# Designing a minibinder against an Actinomycetes cupin protein

A lone tryptophan stood out in the binding site, among tyrosines, phenylalanines, histidines and charged residues. The target was a cupin domain-containing protein from Actinomycetes, and the binder was an 84-residue miniprotein. Nothing here was measured: the structures and the effects on binding were a prediction model's guesses, presumably reasonable ones.

Target sequence: MTRSPQTAQAIPFSTTCDQIAWEQTNPDGTRSATLVGTRQPGVTFTYAFFIPAGVWDQPHSHLSDARLVVARGELRLGYGHRLDRDAATQHPVGSFLHVPGGATHFDGAEVDTILIGTAVGPWSTDYANIRPR

Starting binder: GLAIPNKYNKKMFEIIAKAFEKNDDLFDFQVEDGIIFVRPAEGVSEEKAFEELKKAFKELGVPEEKIEKLAKKIVHHIYHGIKV

A model of the two together, with the target as the first chain:
């Protein structure tokens, strides 16, 4: 008797941007929801992320690669250690982005924007503004 | 790590910054341009961070009924928050 690979298969589902059940609201007003998986080390997870119009984040990096698409609005994304809105590139709905782990970036939006991203845990955010003691 | 802007309540922002100051052995943090940037120091568990922030909030006069929720929310964002 063998255990079928089907016992490990994810249950199919779908959603739209308007149907996302947001789980967390960050202090800057951005919101997130985990759609699939968990942020455990070695586990693939998929998130939804909402950026309110006018909100920008400070330079930071993550431990792992992120692969994401712009599901609504327009992502502004730049690379570097200083927030420079004019240097950010514009990524309209339908854009795909690969943000490598360790790459310091800053991001924002001028219109309400929704991203769908997939990464492998662990997932953390490391702000460049925190200097070693 | 977490970035907390000073956009909602100046008094609460100052209380949160002071709580991290009281626990500077547990957190690396900086306040810059009206934003608190914070991460746990190496090896600090989520449980330790939560308990010590609760103690600091109590000492700083946060109403008792709000202490656990505030500390839990901040610690959750530090250890588990999703940013892009």
């Amino acid at each position: 008797m063998t255990r079928s690979p089907q016992t490990a298969q994810a249950i199919p589902f779908s959603t739209t941007c308007d149907q996302i059940a947001w789980e967390q609201t960050n202090p800057d007003g951005t919101r997130s929801a985990t759609l699939v998986g968990t942020r455990q080390p070695g586990v693939t997870f998929t998130y939804a992320f909402f950026i309110p119009a006018g909100v920008w984040d400070q330079p930071h990096s993550h431990l792992s690669d992120a692969r994401l698409v712009v599901a609504r609005g327009e992502l502004r994304l730049g690379y570097g250690h200083r927030l420079d809105r004019d240097a950010a590139t514009q990524h309209p709905v339908g854009s795909f982005l690969h943000v490598p782990g360790g790459a310091t970036h800053f991001d924002g939006a001028e219109v309400d924007t929704i991203l769908i991203g997939t990464a492998v845990g662990p997932w953390s955010t490391d702000y460049a503004n925190i200097r070693p003691r | 790590g977490l970035a907390i802007p000073n956009k909602y309540n100046k008094k609460m922002f100052e209380i949160i910054a002071k709580a991290f100051e009281k626990n500077d052995d547990l957190f690396d943090f900086q306040v810059e341009d009206g934003i608190i940037f914070v991460r746990p120091a190496e090896g600090v568990s989520e449980e330790k961070a939560f308990e010590e922030l609760k103690k600091a909030f109590k000492e700083l006069g946060v109403p008792e009924e709000k202490i656990e929720k505030l500390a839990k929310k901040i610690v959750h964002h530090i250890y588990h928050g999703i940013k892009v």

The binder initially met the target through its first strand, the strands around positions 30 to 39, its third helix and its tail, I82, K83 and V84. Each mutant was made from the best binder so far, called the reference, and compared with it.

1. K11E, Q30E and F37Y together were expected to reduce affinity. Binder E30 gained a salt bridge with target R131, but Y37 lost the phenylalanine's contact with target N129, and packing against target P27 and Q58 thinned elsewhere. Those losses may have outweighed the new charge pair. Position 11 had no lasting target contact.

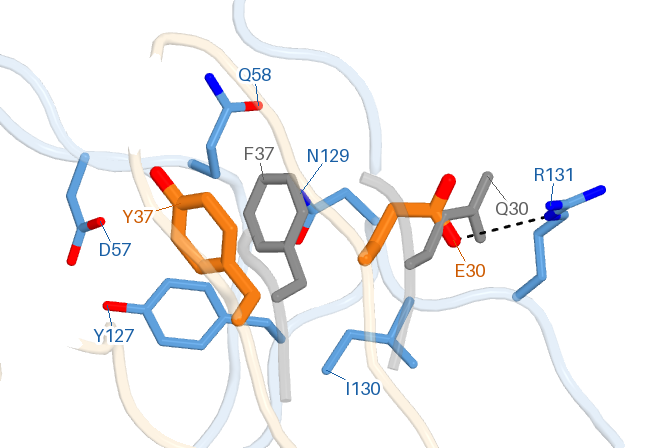
F37Y and Q30E are shown near target Q58, Y127, N129 and R131, with old side chains gray, new ones orange and target residues blue. In every panel, a dashed line is a polar contact in that particular model; the description keeps to bonds found in a majority of the models.

2. F37L, A41V and E42P were expected to enhance affinity, and this mutant became the reference. On the third strand, L37 still lay against target Q58, Y127 and I130, while binder R39 gained a salt bridge with target D126 and a hydrogen bond to the Y127 backbone. The smaller leucine may have let the strand settle, although V41 and P42, in a loop off the interface, could have contributed by shaping the backbone.

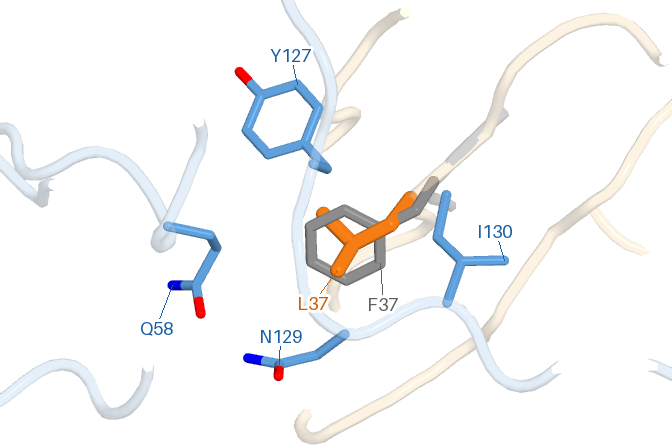
F37L is shown with target Q58, Y127, N129 and I130.

3. Combining Q30E with L37Y was expected to hurt greatly. E30 touched target I130 without forming a salt bridge, and Y37 reached target N129, but binder I35 left target Q58 and binder R39 lost its bond to target Y127. A bulky ring may have disturbed its neighbours on the strand.

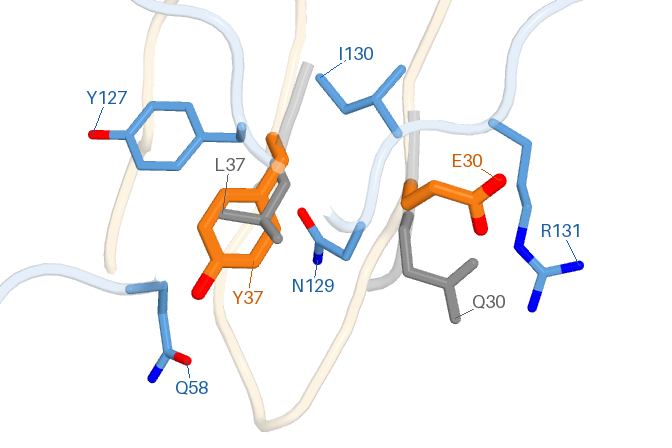
L37Y and Q30E are shown with target Q58, Y127, N129, I130 and R131.

4. F29D and H80D were expected to reduce affinity sharply. D80 kept the backbone hydrogen bond to target R39, but binder R39 lost its links to target D126 and Y127, and I82 its bond to target N26. Position 29 only grazed the target, so trading its ring for a charge may have unsettled the binder's own fold.

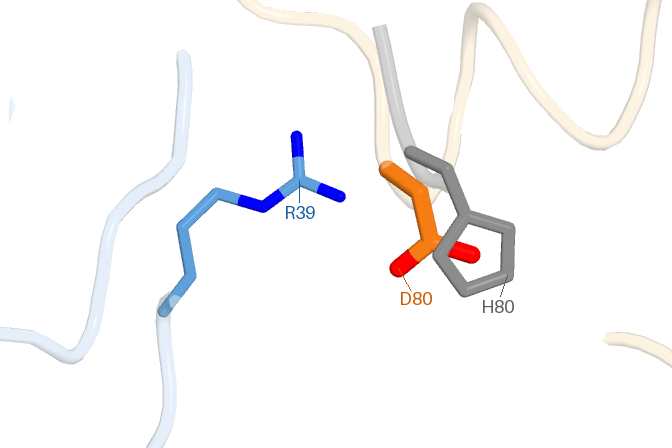
H80D is shown with target R39.

5. The mutant carrying L2V, H77A and K83R was expected to lose affinity. V2 and A77 still touched target P27, but alanine could not make the histidine's hydrogen bonds to target T25 and N26. R83 preserved the salt bridges with target D28 and D57, yet lost the backbone bond to W123, the site's tryptophan. Shape may therefore have mattered as well as charge.

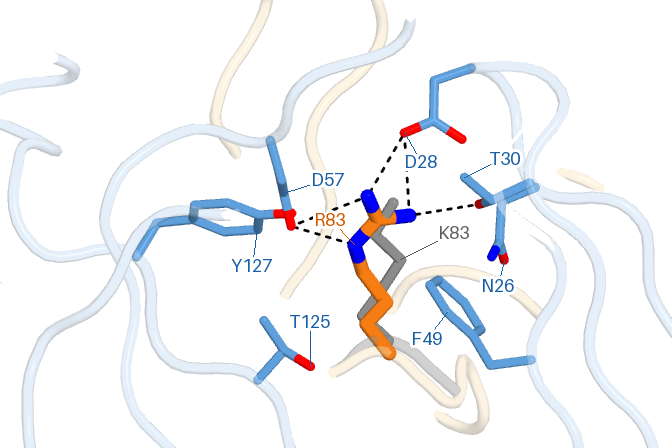
K83R is shown with target D28, T30, F49, D57 and Y127.

6. G1H, P5K and K83V were expected to hurt severely. The binder could not be placed reliably, so its new contacts were unknown. K83 had paired with target D28 and D57 and hydrogen-bonded to target T30. A short, uncharged valine could do neither, making it a plausible cause, though it was not tested alone.

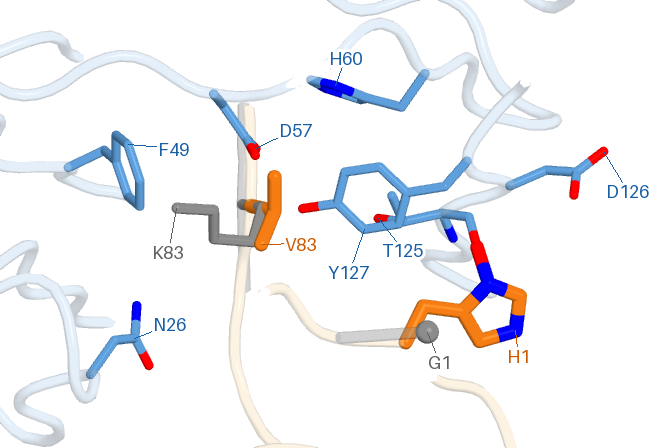
K83V and G1H are shown with target N26, F49, D57 and T125.

7. With V38A and H80Q, affinity was expected to fall. Q80 retained the backbone bond to target R39, and position 38 merely brushed target I130 before and after. The contacts did not explain the decline.

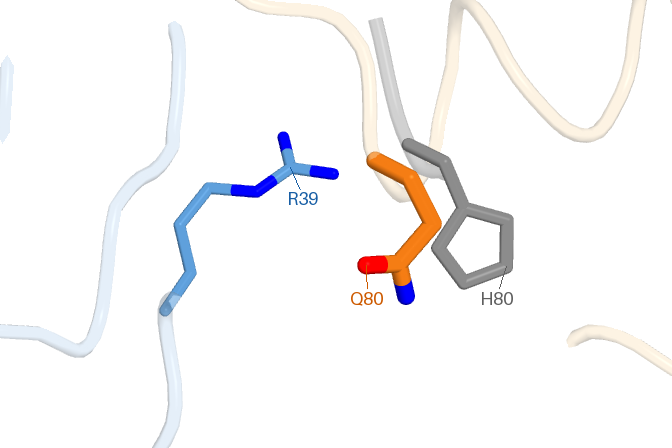
H80Q is shown with target R39.

8. D24L, L37Y and I82K were expected to reduce affinity greatly, and no dependable pose emerged. Leucine removed the charge that had paired binder D24 with target R133, while lysine put a positive charge where I82 had rested against target R39. Either could have been costly, as could the tyrosine at 37.

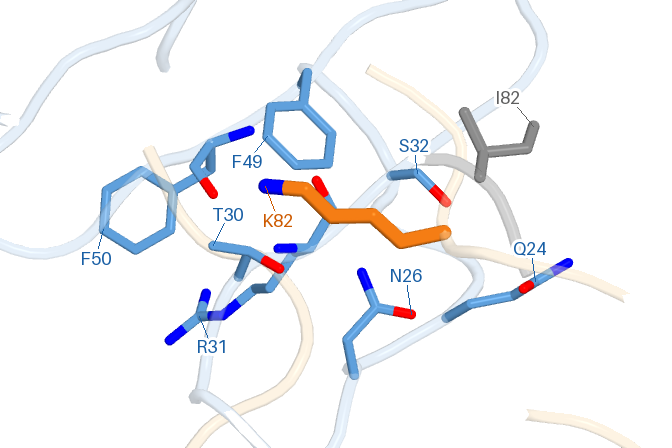
I82K is laid onto the reference's pose, near target Q24, N26, S32 and F49.

9. For P5K, F29Y and L37T, a large loss of affinity was expected. K5 traded the proline's packing against target P27 and D28 for a hydrogen bond to the backbone of target W56. The small, polar T37 no longer reached target Q58, and binder H77 lost its bonds to target T25 and N26. The damage may have been spread over several patches.

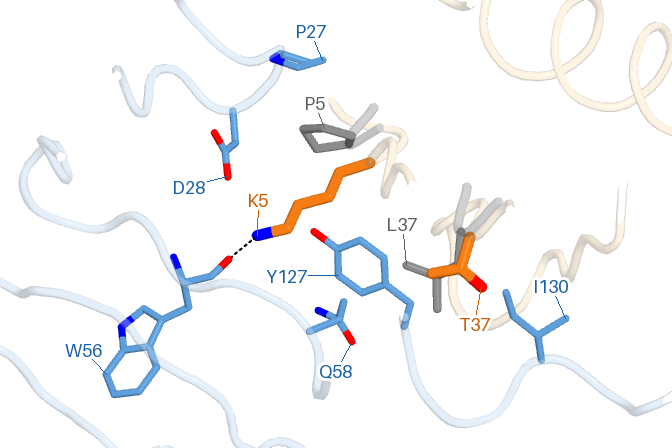
L37T and P5K are shown with target P27, D28, W56, Q58 and Y127.

10. Q30N, I74L and H77N were expected to leave affinity about the same, and were not kept. N30 gained a hydrogen bond to the backbone of target N129, whereas N77 gave up the histidine's bonds and binder R39 lost its links to target D126 and Y127. L74 stayed off the interface. Gains and losses may have balanced, or these bonds counted for little.

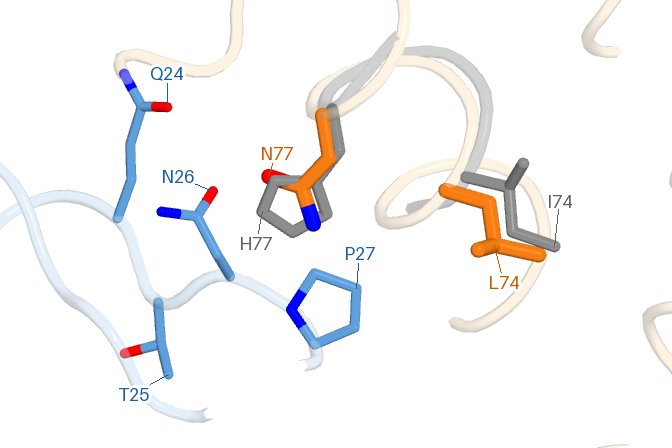
H77N and I74L are shown with target Q24, T25, N26 and P27.

11. P5N and I82M were expected to help, and both were carried into the new reference. M82 kept the backbone bond to target N26 and the packing against S32 and R39, and also reached target Y47 and W123. Methionine's longer, flexible, nonpolar side chain probably suited this aromatic surface better than branched isoleucine. N5 lost the proline's contacts, and its share in the outcome was uncertain.

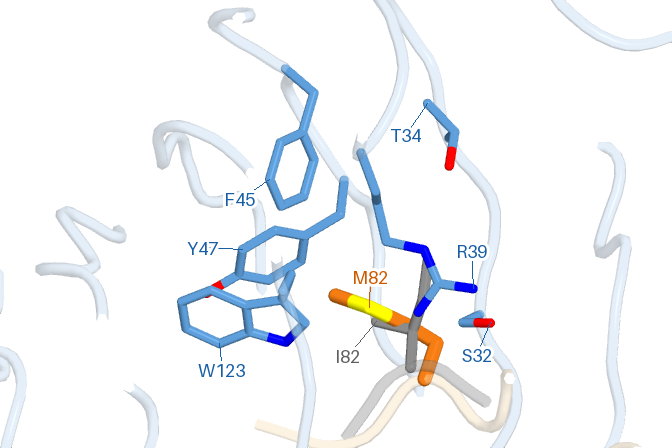
I82M is shown with target S32, R39, Y47 and W123.

12. L2W with D28L was expected to hurt badly. The complex was too uncertain for contacts to be read. Binder D28 had formed a salt bridge with target R133, which leucine could not replace, and tryptophan may have been too large where L2 had met target P27.

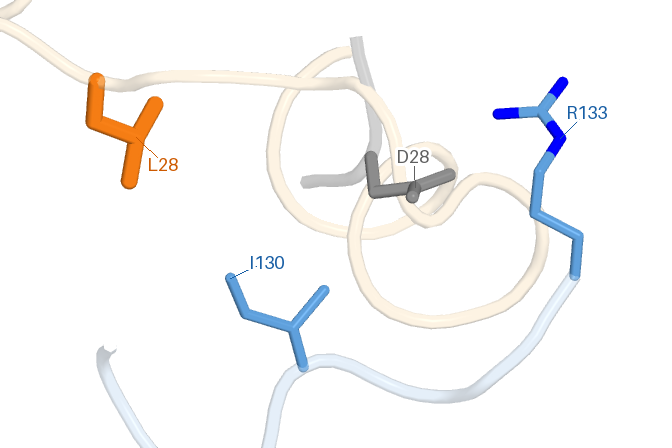
D28L is laid onto the reference's pose, near target I130 and R133.

13. N9D and M82I were expected to reduce affinity. Restoring isoleucine removed the packing against target Y47 and W123, and binder G81 lost its backbone bond to target R39. Since position 9 made no lasting contact in either form, the result supported a preference for methionine at 82, without strictly isolating it.

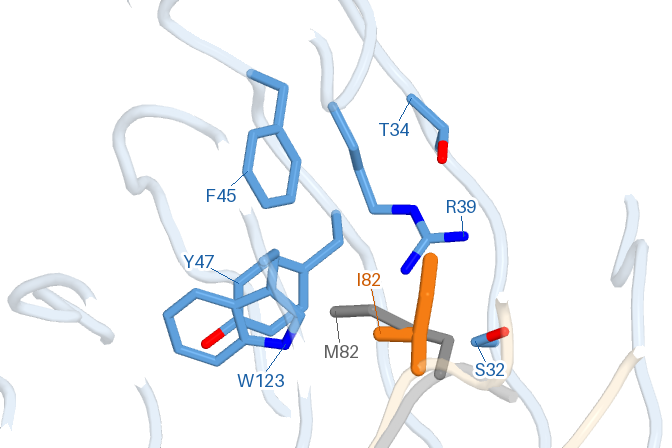
M82I is shown with target S32, R39, Y47 and W123.

14. H80L and K83G were expected to cut affinity steeply. G83 made a backbone bond to target Y47, but the lysine's salt bridges with target D28 and D57 vanished, along with its packing against F49 and T125. L80 touched target Q24 and R39 but lost its backbone bond. Emptying the lysine's acidic pocket seemed the likelier cause.

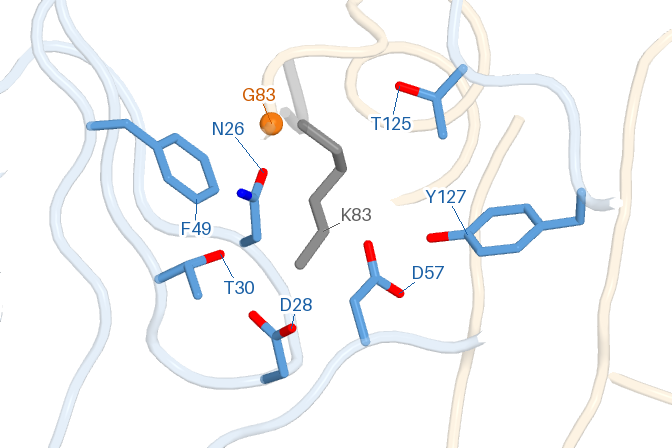
K83G is shown with target D28, T30, F49, D57 and T125.

15. K22E and H76Y were expected to make little difference, so the reference stood. Y76 kept the hydrogen bond to target Q24 and added packing there, while position 22 remained off the interface. One polar ring apparently substituted for another on the third helix.

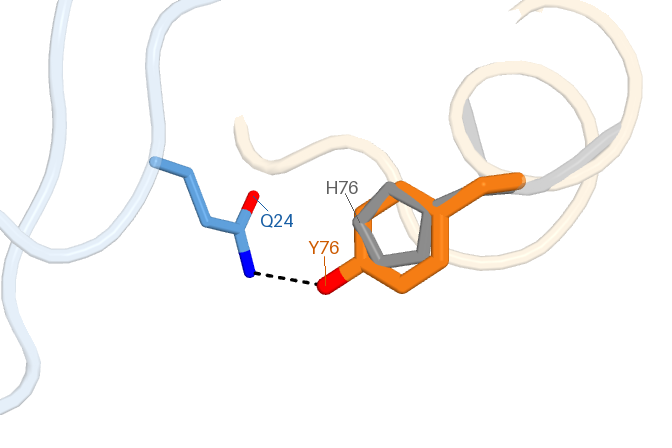
H76Y is shown with target Q24.

16. Together, Q30K, H77N and M82I were expected to hurt. Q30 had by now formed hydrogen bonds with target N129 and R131, and K30 lost them, perhaps repelled by the arginine. Binder D24 and D28 also let go of target R133. N77 only skimmed the surface, and I82 again fell short of target Y47 and W123.

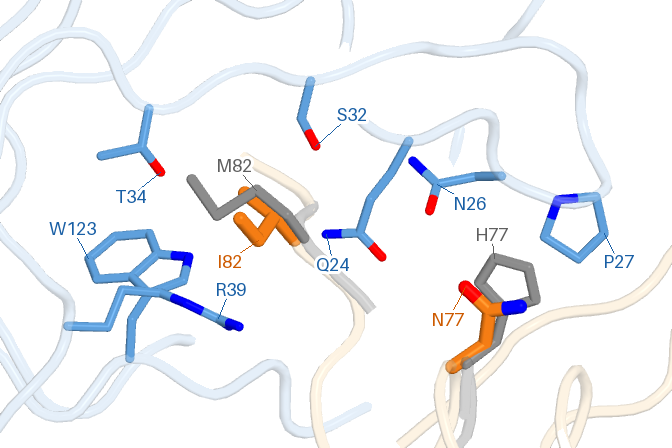
M82I and H77N are shown with target N26, P27, S32, R39 and W123.

17. With H76F and H77L, affinity was expected to hold roughly steady, and neither mutation was kept. F76 replaced the hydrogen bond to target Q24 with packing, and L77 leaned on target P27 as histidine had. These helix positions apparently did not require polar side chains.

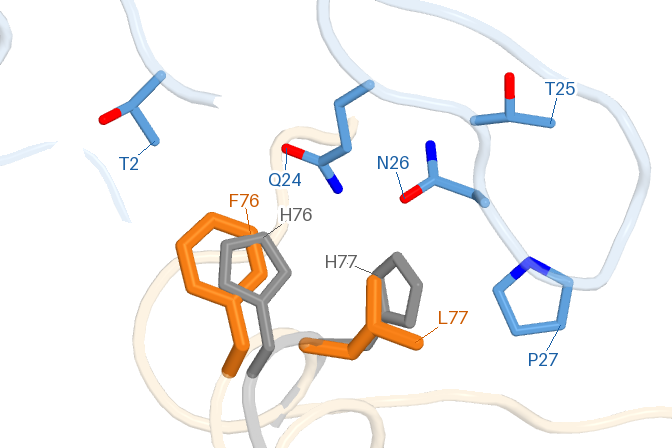
H77L and H76F are shown with target Q24, T25, N26 and P27.

18. H77G, M82D and V84I were expected to reduce affinity greatly. D82 gained a salt bridge with target R39, and I84 added contacts with target H62, H105, D107 and L115. However, D82 missed target Y47 and W123, G77 left target P27, and binder H80 and G81 lost their backbone bonds to target R39. The cost of stripping water from aspartate, and glycine's tendency to loosen helices, may have outweighed the gains.

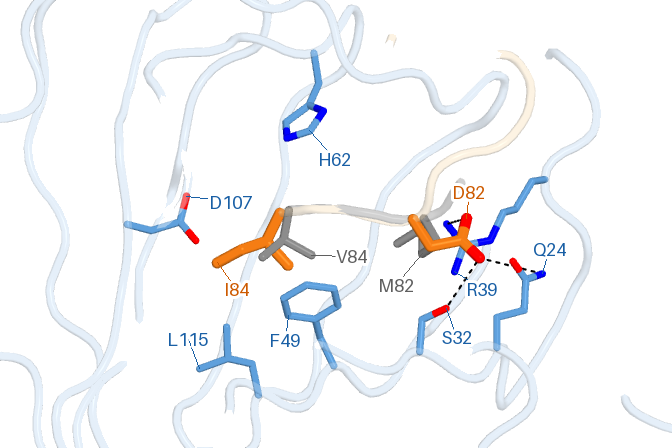
V84I and M82D are shown with target S32, R39, F49, H62, D107 and L115.

The best design overall was mutant 11, which carried P5N, F37L, A41V, E42P and I82M. It was expected to bind far better than the starting binder, and its interface was modelled with confidence.

Final binder: GLAINNKYNKKMFEIIAKAFEKNDDLFDFQVEDGIILVRPVPGVSEEKAFEELKKAFKELGVPEEKIEKLAKKIVHHIYHGMKV

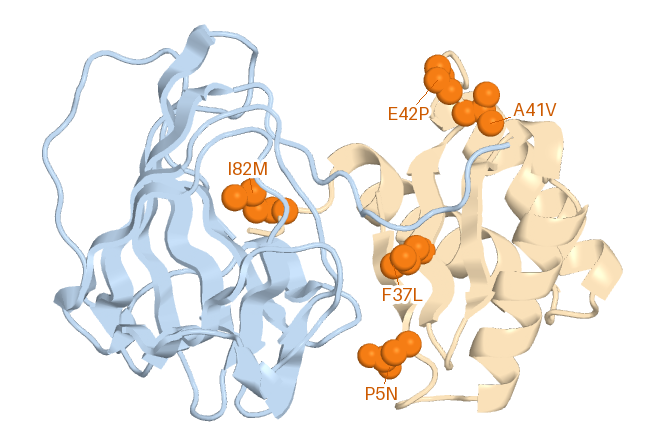
The whole final complex is shown with the target pale blue, the binder pale orange and the side chains that differ from the start as orange spheres.

The predictions favored a binder anchored by its tail. Position 82 did best with a long, flexible, nonpolar side chain reaching target Y47 and W123. Position 83 did best as lysine, pairing with target D28 and D57, while V84 sat against target Y47 and F49. Along the strands, the favored design had a medium-sized hydrophobic residue at 37, binder R39 facing target D126, a neutral amide at 30 and binder D28 facing target R133. Helix positions 76 and 77 tolerated several polar and nonpolar replacements.

The predictions disfavored mutants with a charge at 82, arginine, valine or glycine at 83, tyrosine or threonine at 37, or a charge at 30. The same held for those that replaced H80 or removed the acidic residues near target R133. Because every mutant combined mutations, each of these preferences remained an inference.